Side-chain edits in a nanobody modelled against a Thalassospira marina cyclophilin-like protein

The target was a cyclophilin-like domain-containing protein from Thalassospira marina, with the sequence: MGATVMKVSLLFDDDSVQFALPDNPTARDLLALVPFDVHITDFGQREAIGFLPRPLAVSGPLTKDLSIGDLAYFPKGPYLSVFHNDQRPIIPTSGAIIVGRAICGLKNLAFYDGVSATMMPAVISPKQPSNHRPFAEAV

The starting binder was a nanobody (VHH), with the sequence: EVQLVESGGGLVQAGGSLRLSCVASGIISRNSIRAWYRQPPGNERDWVATIIKRVTAYADSVKGRFTVSRDNAKNTLYLQMNSLEPEDTATYYCWDLFGEIWGQGTLVTVSS

The predicted pose of the binder on its target:
């Protein structure tokens, strides 16, 4: 049986980043918190950092083994972070909990600093019953 | 290495104001993530406020009353506390994420 994949999307104006969430208590708490607005701040041109409306539940071991595309929660900030470039990381020894992994749109994060975004449940683009194509597709 | 020293705590009447300072002994901390935490008597250490670069965040219980700021020339983090309530009574700690160090704490007592 295919397990239900928990997903969230980080929405900017015309761009988005989609994440698949692992099944752990901290990731489940993130999913329970969406939707929320988040102010995205670039840090070191390697990670996008955002604050949550409240801290997440912390359960299980913390890790320093973070990779490009990981959505990581740092309880000792607290803050949420996405690594989008393979630069030398500054990872606190207390570590982070991986609460997601980017599955599309990751490179969009390189272009945003000091902007507001919205974290949303992943079923964001419902298929309309309309069979008509947008005018733009006619070209 | 970074070493943090808090000061400015004391006894204050409800409705009053205090400004806490946290002096860091390191230039590296200028871009670090810094936070204020507090530990009420007999309770766990609770998050109060965080600053990353110029962006700040606050716990709901202090939003609108407390302001975190930093002076990089003096390697100092500030917490301006206004409209203090008895529930704000706690030992206040400075935290530097990249140095992974706490300060020694400064006691704030708000009398009713």
């Amino acid at each position: 049986m295919g397990a239900t994949v928990m997903k969230v999307s980080l929405l900017f104006d015309d761009d988005s980043v989609q994440f698949a969430l692992p099944d752990n208590p901290t990731a489940r708490d993130l999913l329970a918190l969406v939707p929320f607005d988040v102010h995205i701040t670039d840090f070191g041109q390697r990670e996008a950092i955002g604050f949550l409306p409240r801290p997440l539940a912390v359960s299980g071991p913390l890790t320093k083994d973070l990779s490009i595309g990981d959505l990581a929660y740092f309880p000792k900030g607290p803050y949420l972070s996405v690594f989008h470039n393979d630069q030398r990381p500054i990872i606190p020894t207390s570590g982070a909990i991986i609460v997601g992994r980017a599955i599309c749109g990751l490179k969009n994060l390189a272009f945003y600093d000091g902007v507001s975004a919205t974290m949303m449940p992943a079923v964001i683009s419902p298929k309309q019953p309309s069979n008509h194509r947008p005018f733009a597709e006619a070209v | 290495e970074v070493q943090l020293v808090e000061s400015g705590g004391g006894l204050v009447q409800a409705g009053g104001s205090l400004r806490l300072s946290c002096v860091a002994s390191g230039i590296i901390s200028r871009n670090s993530i810094r936070a204020w935490y507090r530990q009420p008597p007999g309770n766990e250490r609770d998050w109060v406020a965080t600053i990353i670069k110029r962006v700040t965040a606050y716990a709901d219980s202090v939003k609108g009353r407390f302001t975190v700021s930093r002076d990089n020339a003096k390697n100092t983090l500030y917490l301006q506390m206004n409209s203090l309530e008895p529930e704000d009574t706690a030992t206040y700690y400075c935290w530097d994420l990249f140095g992974e160090i706490w300060g020694q704490g400064t006691l704030v007592t708000v009398s009713s």

The site comprised target strand residues His39, Thr41, Asp42, Phe43, Ile49 and Tyr79, with loops contributing Phe51, Leu52, Pro53, Pro55, Pro75 to Pro78, Ile90, Pro92 and Thr93. Residues are numbered sequentially along each chain, not by an antibody scheme. All structures and binding outcomes were computational predictions, not measurements.

Each variant was made from, and compared with, the best design so far, termed the parent. The first parent was the starting nanobody, which the model could not place on the target with confidence.

The first variant combined V55I in CDR2 with E100R in CDR3 and was less likely to bind, by the model. It enlarged a branched side chain and reversed a charge, but the effects could not be separated, and neither design had a reliable pose.

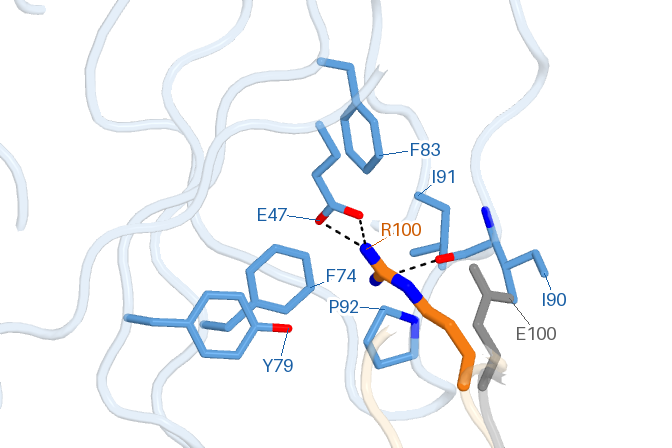
E100R, with the old binder laid onto the new pose, the old side chain in gray, the new in orange, and target residues including Glu47, Tyr79 and Ile90 in blue. Throughout, dashed lines are the polar contacts of just the one model drawn; the description keeps to bonds found in a majority of the models.

A57S, which added a hydroxyl in CDR2, lowered the predicted likelihood of binding. The placement remained uncertain, so no contact could explain the loss.

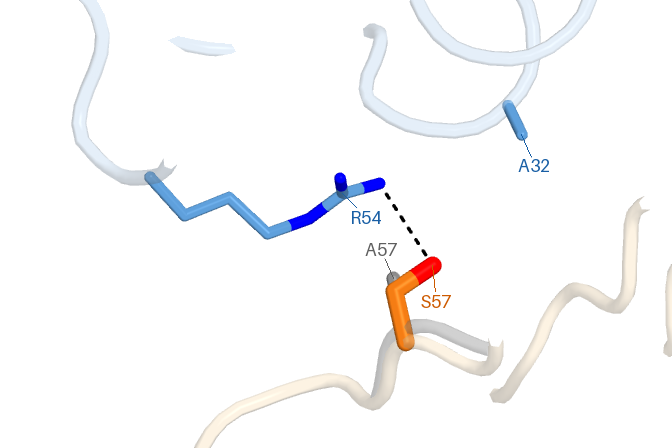
A57S near target Ala32 and Arg54, with the old binder laid onto the new pose.

With T56L in CDR2 and F98I in CDR3, the model judged binding less likely. A hydroxyl and an aromatic ring both gave way to aliphatic groups, with no dependable pose to show which mattered.

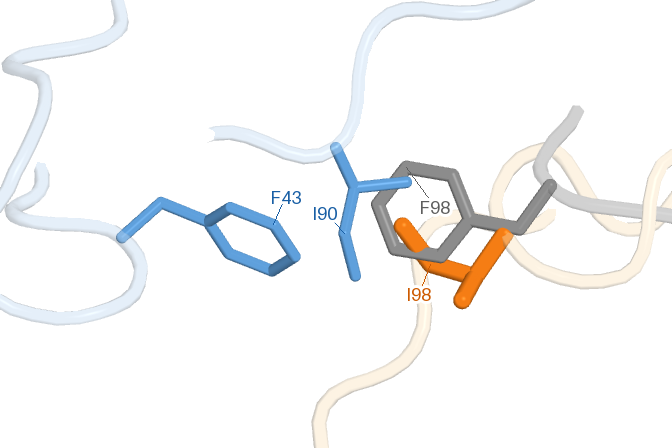
F98I beside target Phe43 and Ile90.

The CDR2 edit T50Y made the nanobody less likely to bind in the prediction. Tyrosine may have been too bulky here, although no trustworthy complex was available to support this.

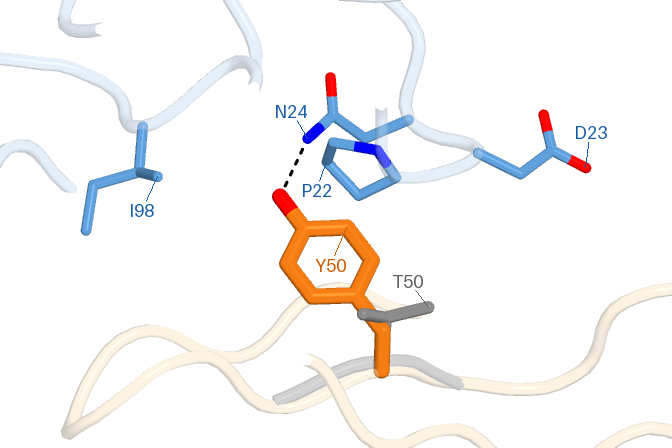
T50Y near target Pro22, Asp23, Asn24 and Ile98, with the old binder laid onto the new pose.

F98Y left the modelled likelihood of binding about the same. Adding a hydroxyl to the ring did not settle the pose, and the starting design remained the parent.

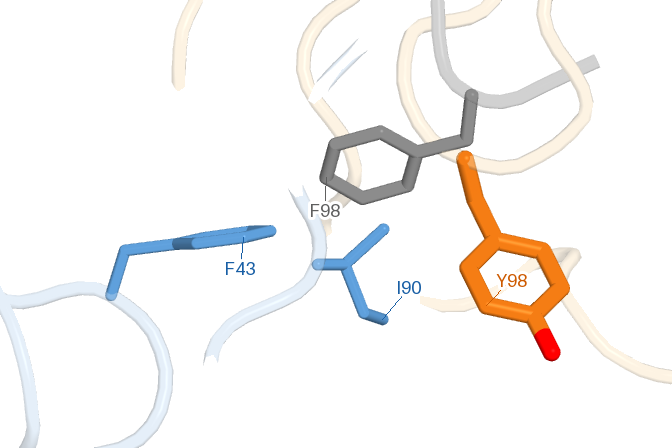
F98Y beside target Phe43 and Ile90.

Together, N31D in CDR1 and K53Y in CDR2 gave a variant more likely to bind, by the model, and both were carried forward. A credible pose now emerged, in which binder Tyr53 rested against target Thr41 and binder Asp31 grazed target Phe43. A ring may have offered the strand a better packing surface than a flexible lysine, but the pair also made the binder more negative, and neither edit could be credited alone.

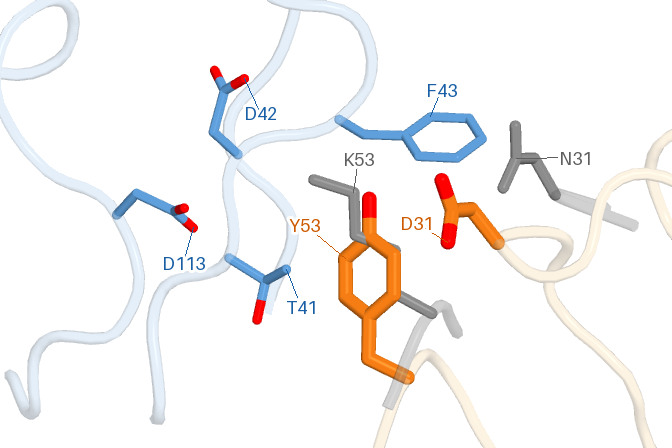
K53Y and N31D with target Thr41, Asp42, Phe43 and Asp113.

F98L raised the predicted likelihood of binding and was retained. Binder Phe98 had lain against target Phe43 and Ile90, whereas leucine kept only Ile90. Elsewhere, binder Trp47 gained a hydrogen bond to the backbone of target Gly77, and binder Trp95 lost its bond to the backbone of target Lys76. The smaller side chain may therefore have helped by letting the nanobody seat differently.

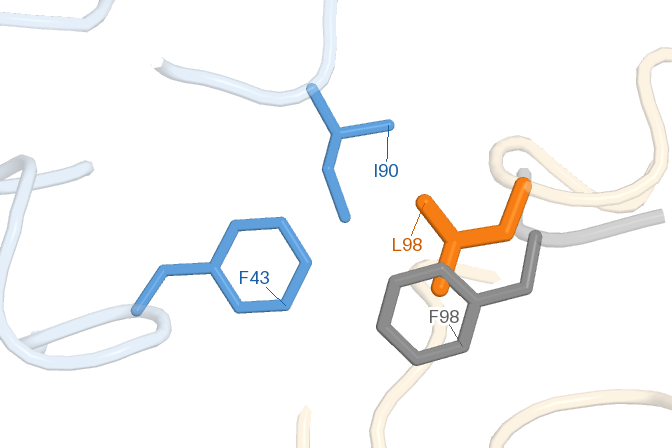
F98L beside target Phe43 and Ile90.

The model rated the CDR2 variant I52L more likely to bind, and it became the parent. Isoleucine had contacted target Phe43 and Phe51; leucine kept these and also reached target Thr41 and Ile49, while binder Trp95 came against target Gly77. Because the two side chains are isomers, the benefit probably came from shape, with branching farther from the backbone suiting this largely hydrophobic patch.

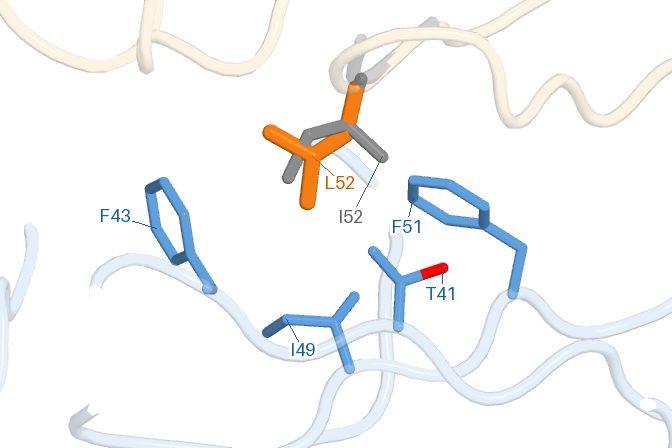
I52L among target Thr41, Phe43, Ile49 and Phe51.

Pairing R34L in CDR1 with A57S made binding far less likely, by the model. In the parent, Ala57 had lain against target Phe51, while Arg34 had no persistent target partner. The variant could no longer be placed reliably, and those contacts did not reveal which edit was responsible.

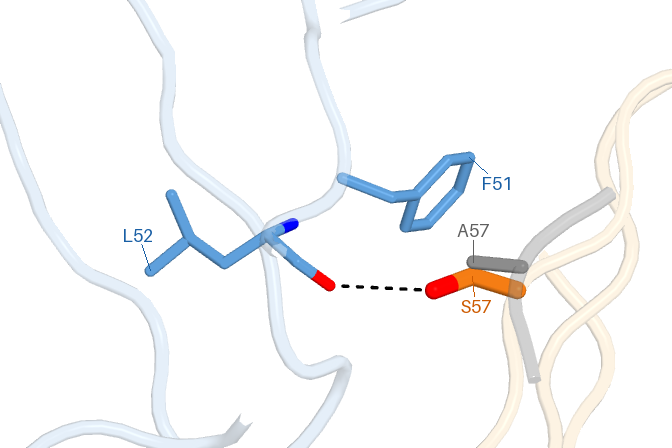
A57S beside target Phe51 and Leu52.

A variant carrying T50L and the CDR3 edit L97M was predicted to be far less likely to bind, and its pose was uncertain. Binder Thr50 had fitted against target Phe51 and Gly77, hydrogen bonding to the Gly77 backbone, while binder Leu97 had met target Phe43 and Pro92. Leucine lacks the threonine hydroxyl, and methionine is longer and more flexible than leucine, so either edit could have disrupted the fit.

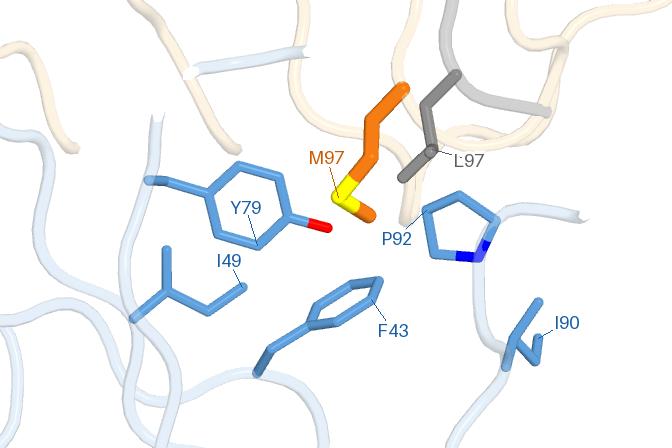
L97M among target Phe43, Ile49, Tyr79, Ile90 and Pro92.

When A57S was combined with E100D, the design was far more likely to bind, by the model, and both edits passed into the parent. Binder Ser57 lay against target Phe51, as alanine had. Binder Glu100 had leaned on target Pro92 and Thr93 and hydrogen bonded to the backbone and side chain of Thr93. Asp100 gave up that packing, kept the hydrogen bonds and formed a salt bridge with target Lys76. The shorter acid plausibly placed its charge better, although E100D was never tested alone and a contribution from serine remained possible.

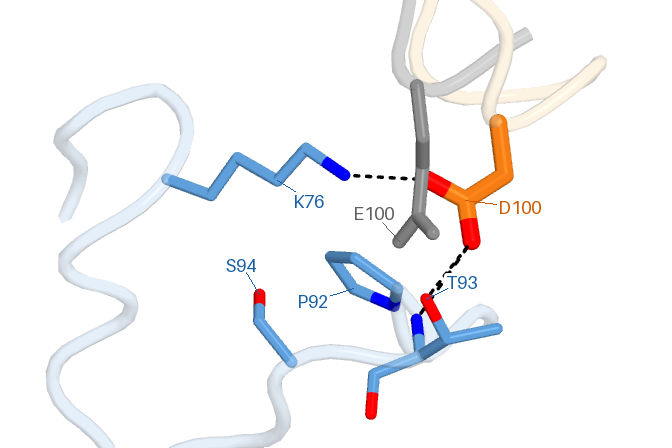
E100D with target Lys76, Pro92, Thr93 and Ser94.

S32L in CDR1 sharply reduced the computed likelihood of binding. Serine had only brushed target Phe43, whereas leucine packed against it, and binder Tyr37 and Asp100 gained hydrogen bonds to the backbones of target Pro75 and Ser94, respectively. These added contacts did not explain the loss.

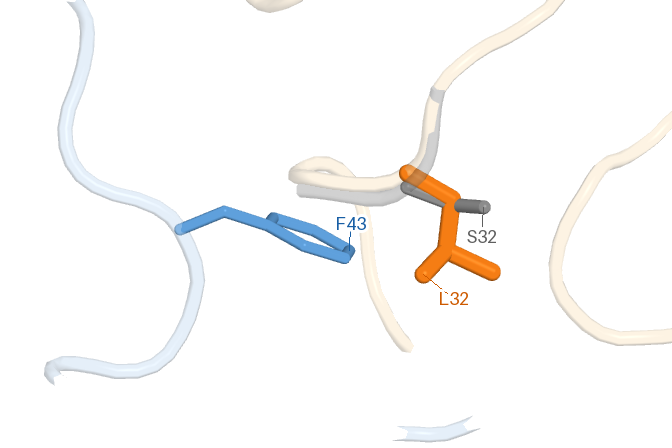
S32L beside target Phe43.

With S57I, the model found binding far less likely. Isoleucine kept the contact with target Phe51 and extended to target Leu52, and binder Tyr37 again bonded to the backbone of target Pro75. A bulky, branched residue may have shifted the binder where alanine or serine had fitted, but the contacts alone showed no defect.

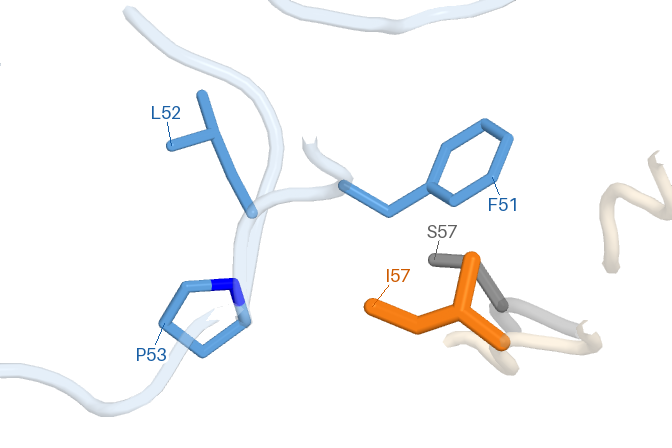
S57I beside target Phe51, Leu52 and Pro53.

R34L on its own left the nanobody far less likely to bind, by the model. A reliable pose was lost even though binder Arg34 had made no lasting target contact, suggesting an indirect role, perhaps in supporting the binding loops. This edit could thus have sufficed for the earlier loss when paired with A57S.

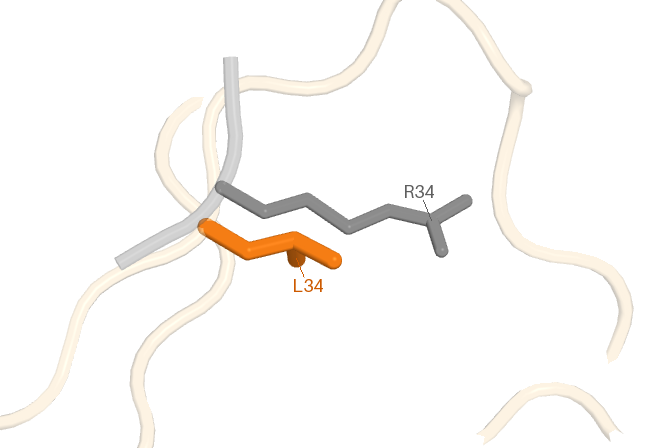
R34L, with no target residue near enough to be drawn.

After D100Y, the predicted likelihood of binding fell steeply. The edit removed the carboxylate that had engaged target Lys76 and Thr93, and the model no longer settled on a pose. A large, neutral ring could not replace the salt bridge, consistent with a preference for a small acid here.

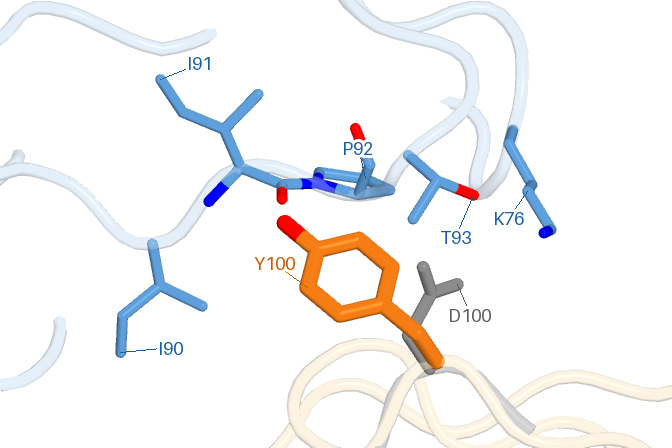
D100Y near target Lys76, Ile90, Pro92 and Thr93, with the variant laid onto the earlier design's pose.

The CDR1 variant I33V was less likely to bind, according to the model. Binder Ile33 had rested on target Tyr79, whereas valine, one carbon shorter, lost that contact and only skimmed target Ile49. It probably left hydrophobic space unfilled.

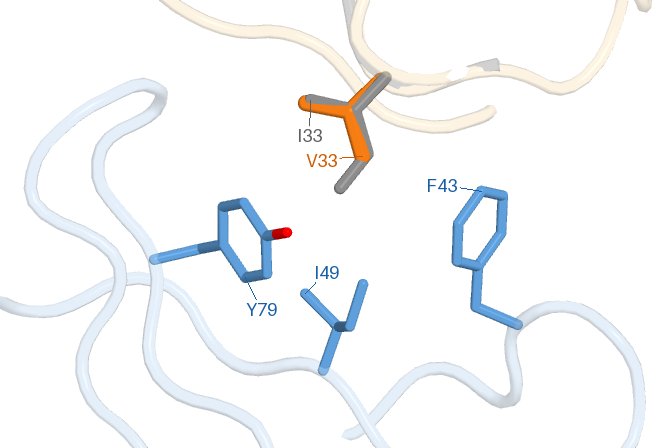
I33V among target Phe43, Ile49 and Tyr79.

I33F also made predicted binding less likely. Phenylalanine retained target Tyr79 and added target Ile49 and Phe51, so lost contact was not the explanation. Taken with the valine result, this suggested a space matched to the size and shape of isoleucine.

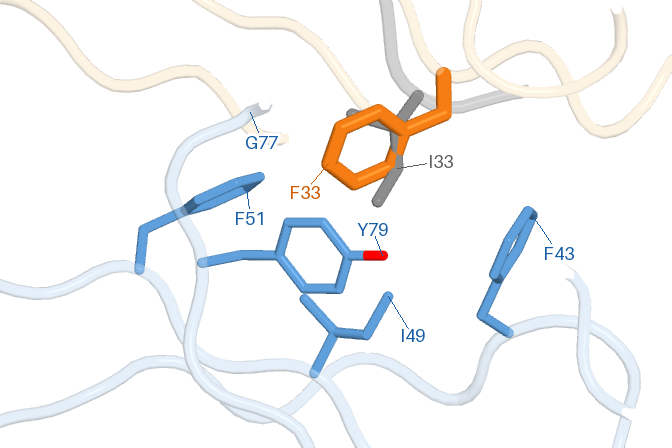
I33F among target Phe43, Ile49, Phe51, Gly77 and Tyr79.

The best design overall carried N31D, I52L, K53Y, A57S, F98L and E100D. By the model, it was far more likely to bind than the starting nanobody, and its interface was predicted with confidence.

Its sequence was: EVQLVESGGGLVQAGGSLRLSCVASGIISRDSIRAWYRQPPGNERDWVATILYRVTSYADSVKGRFTVSRDNAKNTLYLQMNSLEPEDTATYYCWDLLGDIWGQGTLVTVSS

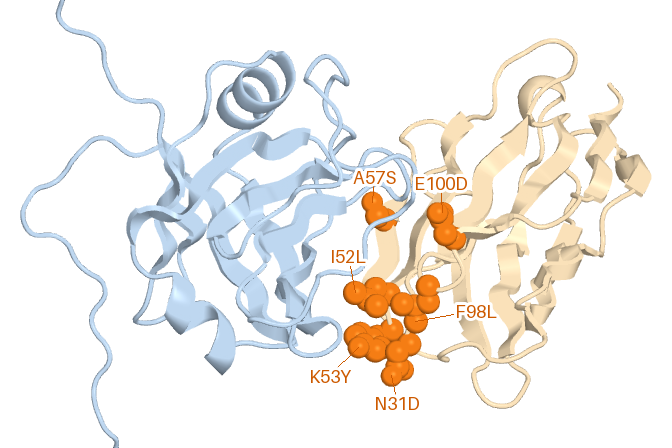
The whole final complex, with the target in pale blue, the binder in pale orange and side chains differing from the start as orange spheres.

Overall, the predictions favored closely fitted hydrophobic side chains over the target surface around Phe43, Ile49, Phe51, Tyr79 and Ile90, supplied by binder Ile33, Leu52, Leu97 and Leu98. Binder Tyr53 and Val55 extended this cover to target Thr41 and His39, respectively. The target loop from Lys76 to Pro78 was met by binder Trp47, Trp95 and Trp102, with binder Tyr37, Trp47 and Thr50 hydrogen bonding to the Gly77 backbone. At binder position 100, the favored residue was a short acid able to reach both target Lys76 and Thr93.

The predictions also favored keeping binder Arg34 and, less certainly, Thr50. They argued against bulky aliphatic residues at positions 32 and 57, against shrinking or enlarging Ile33, and against giving up the acid at position 100. On this target, a larger side chain that touched more of the surface was often predicted to bind less well than the smaller one it replaced.